# Seventeen-sided chemistry aside: a nanobody against a bacterial HIT domain

A phenylalanine sits on a loop of this bacterial HIT domain-containing protein, just after two valines, offering a binder a flat, oily ring to lean against. The trials below varied a nanobody modelled against that loop and the surface beside it. The structures and binding effects may look plausible, but all were computed and none was measured.

Target sequence: MTDCVFCKIIKGDIPCAKVYEDDDVLAFDDIHPMAPVHVILIPKNHIATLMDVDASHTDIAGRLIAAAQHVAKIKKVADGGFRAVFNCNADGGQVVFHLHMHLLGGRKLEDQLG

Starting nanobody: EVQVVESGGGLVQPGGSLRLSCAASGFTSDTLIRIMAWYRQAPGNQHERVAIIFDEGYTDYPDSVKGRFTISRDNAKNTGYLQMNSLKSEDTAVYYCARILTGFSGFYKIVYWGQGTQVTVSS

Numbering runs sequentially along each chain, with no antibody scheme.

At the start, the binder's CDR2 loop gathered F54, E56 and Y58 around that phenylalanine, target F97. In CDR1, L32 met target H32, I33 met target V5 and V96, and I35 met target V95. CDR3 placed F104 against target F6, F28, D30 and I31. Each trial began from the best design so far, and only improvements were carried forward.

## Trial 1: L32M

Relative to the starting design, L32M was predicted to bind about the same. Leucine and methionine both rested against target H32, suggesting that either nonpolar chain could cover that ring. Binder F104 lost contact with target D30 at no evident cost. The leucine stayed.

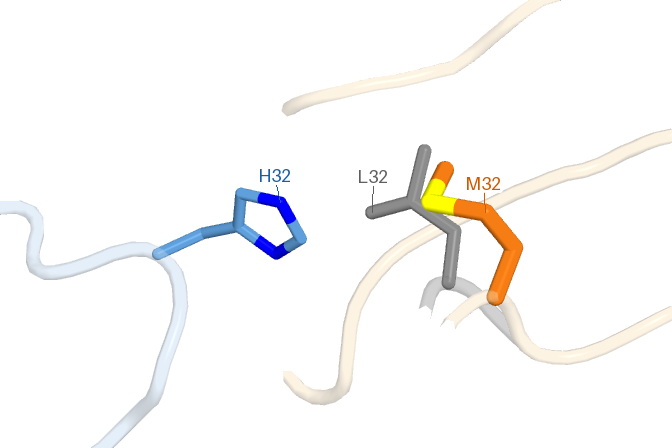
L32M beside target H32, with the old side chain in gray, the new one in orange and the target in blue. These views use one predicted model apiece and draw its polar contacts as dashes; only those that persist from model to model count as bonds in the text.

## Trial 2: S105A

The S105A variant engaged the target less strongly in the model than the starting design did. In CDR3, S105 had lightly brushed a largely polar cluster including target D30, H38, N87 and H102. The alanine variant could not be placed reliably, but the missing hydroxyl may have suited those polar neighbors.

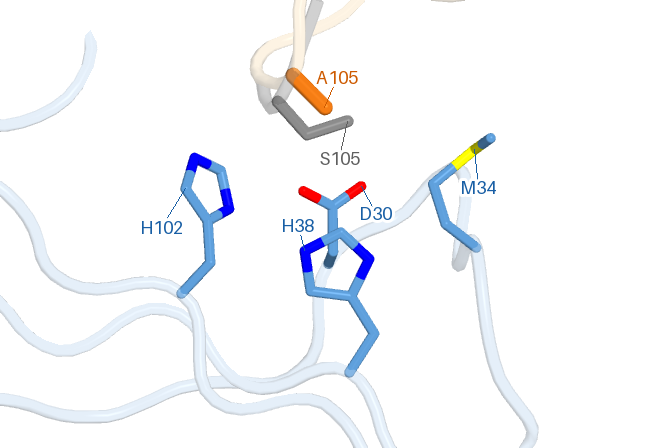
S105A with target D30, M34, H38 and H102.

## Trial 3: F54Y+F104G

With F54Y+F104G, predicted binding suffered. Binder F54 had lain against target V95 and F97, and binder F104 against the rings of target F6 and F28. No dependable arrangement emerged afterward. Adding a hydroxyl at one hydrophobic contact or removing a ring from the other could each explain the loss.

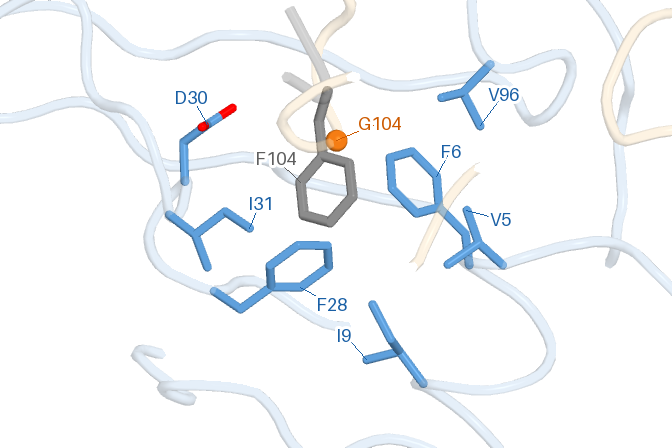
F104G with target residues including F6, F28, D30 and I31.

## Trial 4: L32S+F54M

After L32S+F54M, the complex was expected to form less readily. The variant's position was uncertain. Serine offers less surface than leucine to target H32, and methionine has no ring to set against target F97, so either substitution might have been responsible.

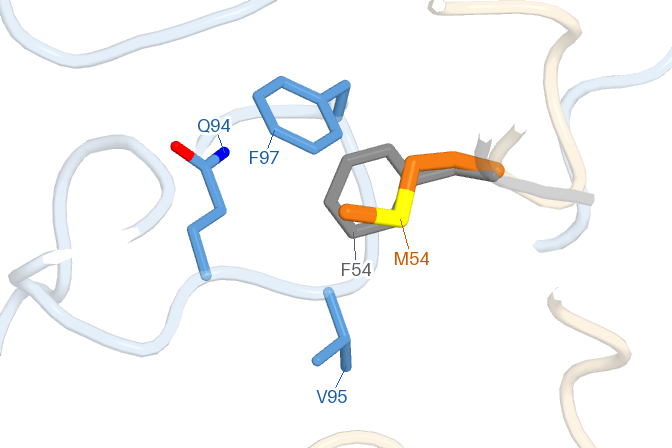
F54M with target Q94, V95 and F97.

## Trial 5: T102Y

T102Y gave a looser predicted binder than the starting design. The compact threonine in CDR3 had sat against target V95, and the model found no convincing fit with tyrosine. The much larger side chain may simply have lacked room.

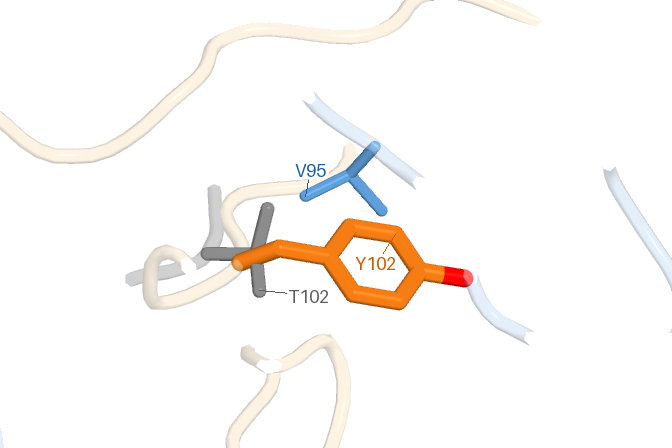
T102Y with target V95.

## Trial 6: E56F+F104I

Compared with the starting design, E56F+F104I was predicted to bind worse. Binder E56 had hydrogen-bonded to the backbone of target F97, which a phenylalanine side chain cannot do, while F104I removed the ring facing target F6 and F28. Without a trustworthy structure, the cause remained unresolved.

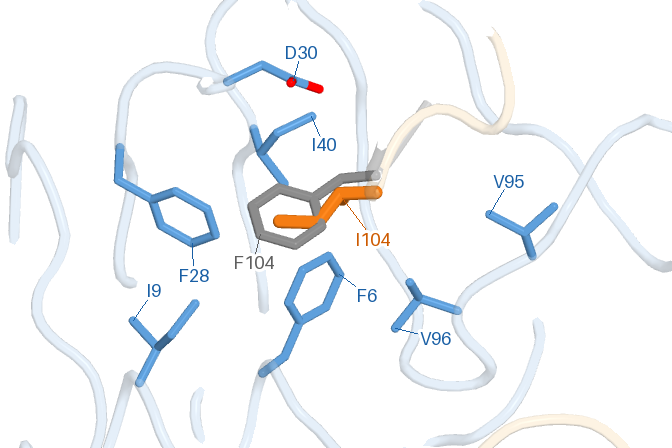
F104I with target residues including F6, F28, D30 and I40.

## Trial 7: F54K+Y58D

The F54K+Y58D variant held the target less strongly in the model than the starting design did. Both original rings had leaned on target F97, and their replacements could not be located with confidence. Charged groups are costly to pull out of water, so they probably made poor partners for this oily patch.

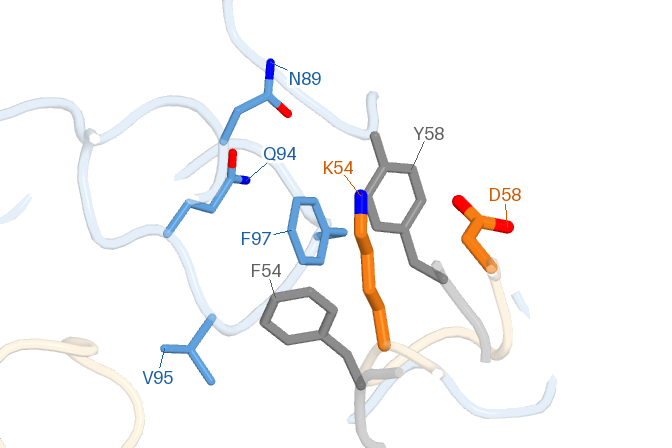
F54K+Y58D with target N89, Q94, V95 and F97.

## Trial 8: T31I

With T31I, computed binding was essentially unaffected. This CDR1 position only grazed target I31, whether it held threonine or isoleucine. The extra hydrophobic surface apparently found little to cover, and the substitution was not kept.

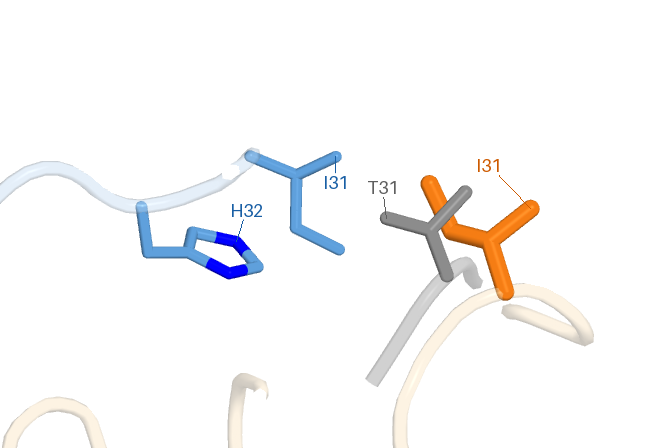
Binder T31I with target I31 and H32.

## Trial 9: I33W+F107L

Once the binder carried I33W+F107L, its complex was predicted to form less readily. Binder I33 had nestled against target V5 and V96, and binder F107 against target M34. The variant had no reliable placement. Tryptophan could have crowded the valines, though this pair alone could not assign blame.

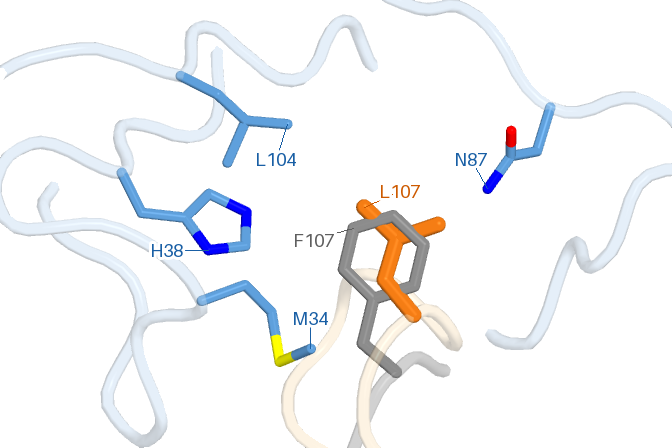
F107L with target M34, H38, N87 and L104.

## Trial 10: Y58L+S105Q

Y58L+S105Q produced a looser binder than the starting design in the calculation, and left the new contacts uncertain. Leucine removed an aromatic partner from target F97, while glutamine may have been too long for the space near target D30 and H38. Either could have hurt.

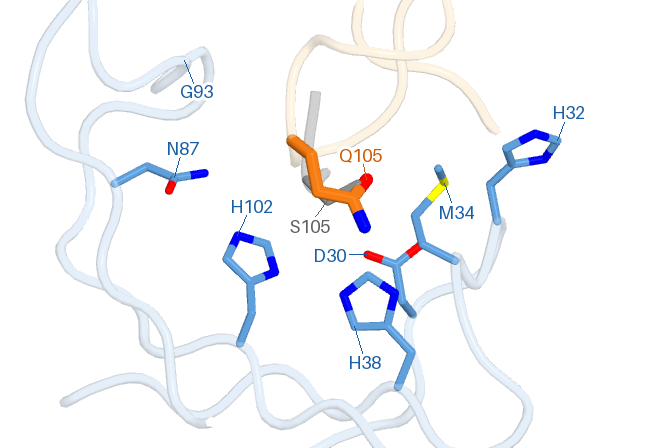
S105Q with target residues including D30, H38, N87 and H102.

## Trial 11: F107L

Relative to the starting design, F107L alone was predicted to bind about as well. Leucine preserved the contact with target M34, so a ring seemed unnecessary there. That pointed to I33W as the likely problem in trial 9. The starting design remained the best so far.

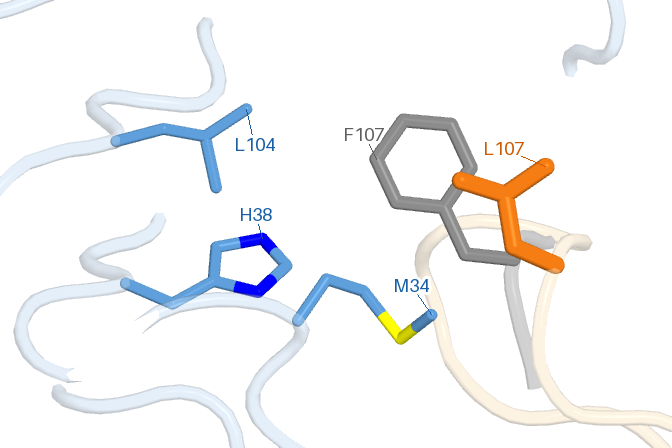
F107L with target M34, H38 and L104.

## Trial 12: F104Y+F107G

The F104Y+F107G variant engaged the target more strongly in the model than the starting design did. Binder Y104 retained target F6, F28 and I31, gave up D30, and reached V5 and V96. Binder G107 scarcely met target M34. Elsewhere, binder S105 gained hydrogen bonds to target D30 and H38, and binder I33 picked up target V95.

Tyrosine preserved the ring, and glycine may have let CDR3 settle differently, but neither was tested alone. Both were carried forward.

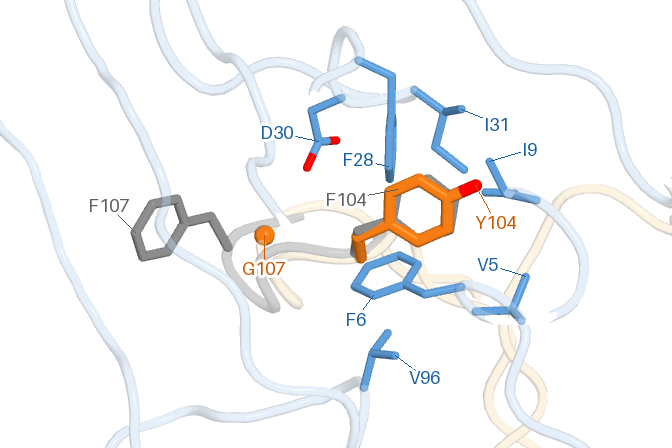
F104Y+F107G with target residues including V5, F6, F28, I31 and V96.

## Trial 13: D60W+Y104M

With D60W+Y104M, predicted binding fell below the new best design so far. In CDR2, tryptophan turned a glancing touch on target A90 into a fuller contact, and binder R49 gained a salt bridge to target D91. Methionine, however, kept only target F6 among the tyrosine's partners. Binder I33 also lost target V5, and binder S105 its hydrogen bond to target H38. Those losses apparently outweighed the gains.

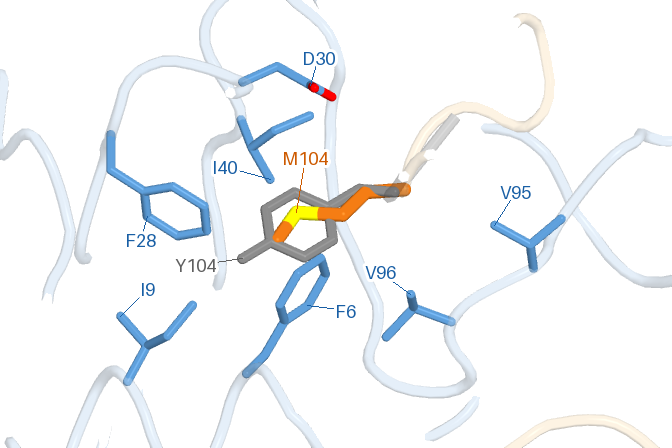
Y104M with target residues including F6, F28, I40 and V96.

## Trial 14: Y104V

After Y104V, the complex was expected to form less readily. Valine touched target F6, I40 and V96 but let go of V5, F28 and I31, and the hydrogen bond from binder S105 to target H38 disappeared again. This single substitution suggested that being hydrophobic was not enough: the pocket seemed to need the reach and flat face of a ring.

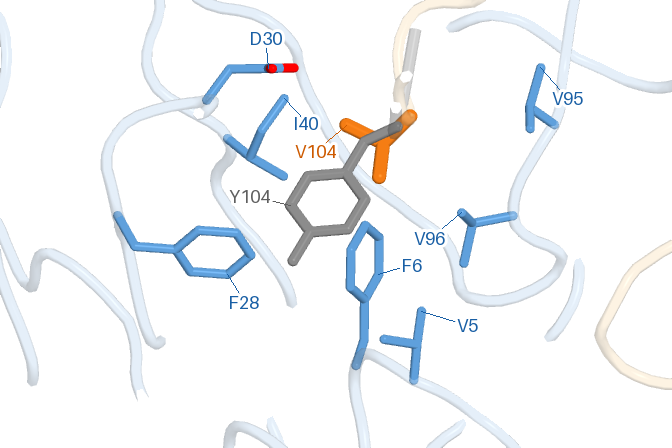
Y104V with target residues including V5, F6, F28, I40 and V96.

## Trial 15: E56I

E56I yielded a tighter predicted binder than the best design so far. By then, the glutamate lay against target C4, V96 and F97 and hydrogen-bonded to the F97 backbone. Isoleucine surrendered that bond and the V96 contact, kept target C4 and F97, and added D3.

A nonpolar chain may have been easier to bury here, and it also removed a negative charge near the acidic target D3. The substitution was kept.

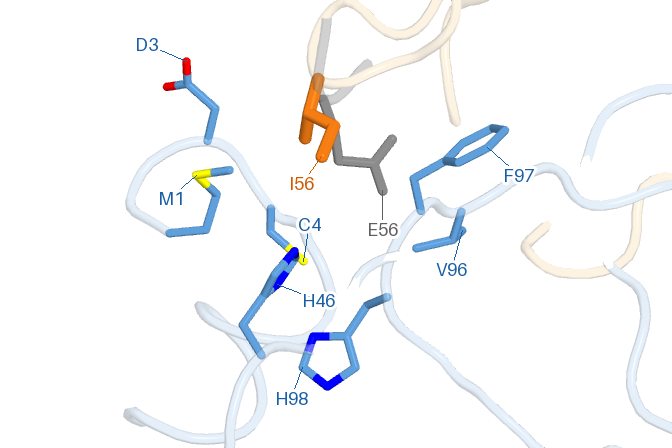
E56I with target residues including D3, C4, V96 and F97.

## Trial 16: G103N

Relative to the best design so far, G103N was predicted to bind better. The CDR3 glycine had only skimmed target H32 and V95. Asparagine fitted against target D30, I31 and H32, hydrogen-bonding to D30 and the H32 backbone. Its amide can both donate and accept hydrogen bonds, which probably suited this loop.

Other contacts shifted too. Binder Y104 gained a backbone hydrogen bond to target D30 but lost target V5 and V96. Binder L32 reached target I31, binder D55 reached target V96, and binder I33 released target V95. G103N was carried forward.

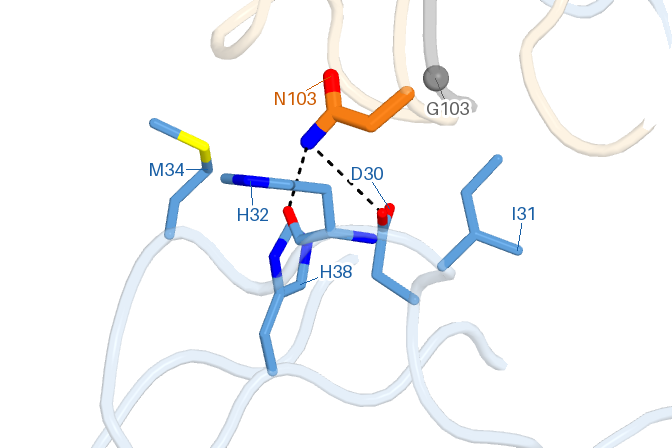
G103N with target D30, I31, H32, M34 and H38.

## Trial 17: F54I

The F54I variant engaged the target less strongly in the model than the best design so far did. Phenylalanine had spanned target A90, V95 and F97, whereas isoleucine reached only F97. Binder D55 gained contact with that ring, but binder I56 lost it, and binder Y58 lost target A48. F54 thus appeared both to cover the target and to help position its CDR2 neighbors, and it stayed.

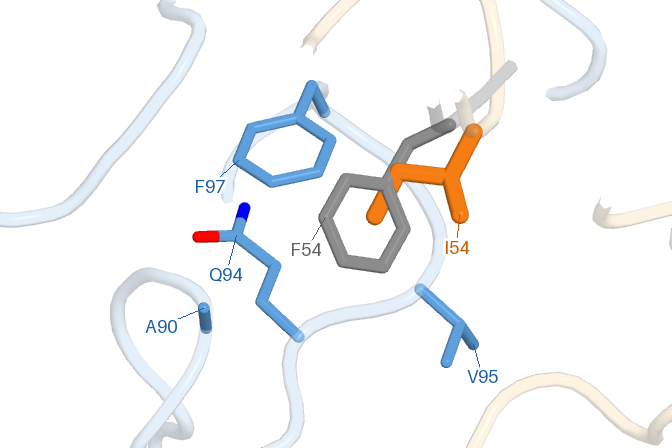
F54I with target A90, Q94, V95 and F97.

## The best design: E56I+G103N+F104Y+F107G

The design from trial 16 ranked highest, with predicted binding far better than the start's. Confidence in its modelled interface was moderate.

Final sequence: EVQVVESGGGLVQPGGSLRLSCAASGFTSDTLIRIMAWYRQAPGNQHERVAIIFDIGYTDYPDSVKGRFTISRDNAKNTGYLQMNSLKSEDTAVYYCARILTNYSGGYKIVYWGQGTQVTVSS

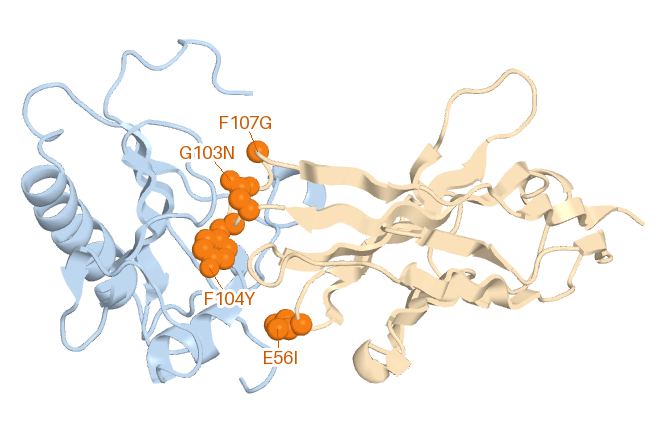
The whole final complex, with the target in pale blue, the binder in pale orange and the side chains that differ from the start as orange spheres.

## What this target wants from a binder

The predictions favored aromatic anchors at binder positions 54 and 104: phenylalanine across target A90, V95 and F97, and tyrosine against target F6, F28, I31 and I40. Nonpolar support came from binder I33 and I35 on the target's valines, and from binder I56 and Y58 around target F97. At position 56, isoleucine was preferred even over a hydrogen-bonding glutamate.

Near target D30 and H32, the models favored small polar side chains, with asparagine at binder position 103 and serine over alanine at 105. Binder positions 31, 32 and 107 tolerated the single substitutions tried, while glycine at 107 was favored only as part of a pair with Y104.

The predictions argued against trading either anchor for a smaller aliphatic side chain, and against a bulky ring at binder position 102 or, probably, 33. More tentatively, since the evidence came from a paired substitution, they also disfavored charges in place of the rings flanking target F97.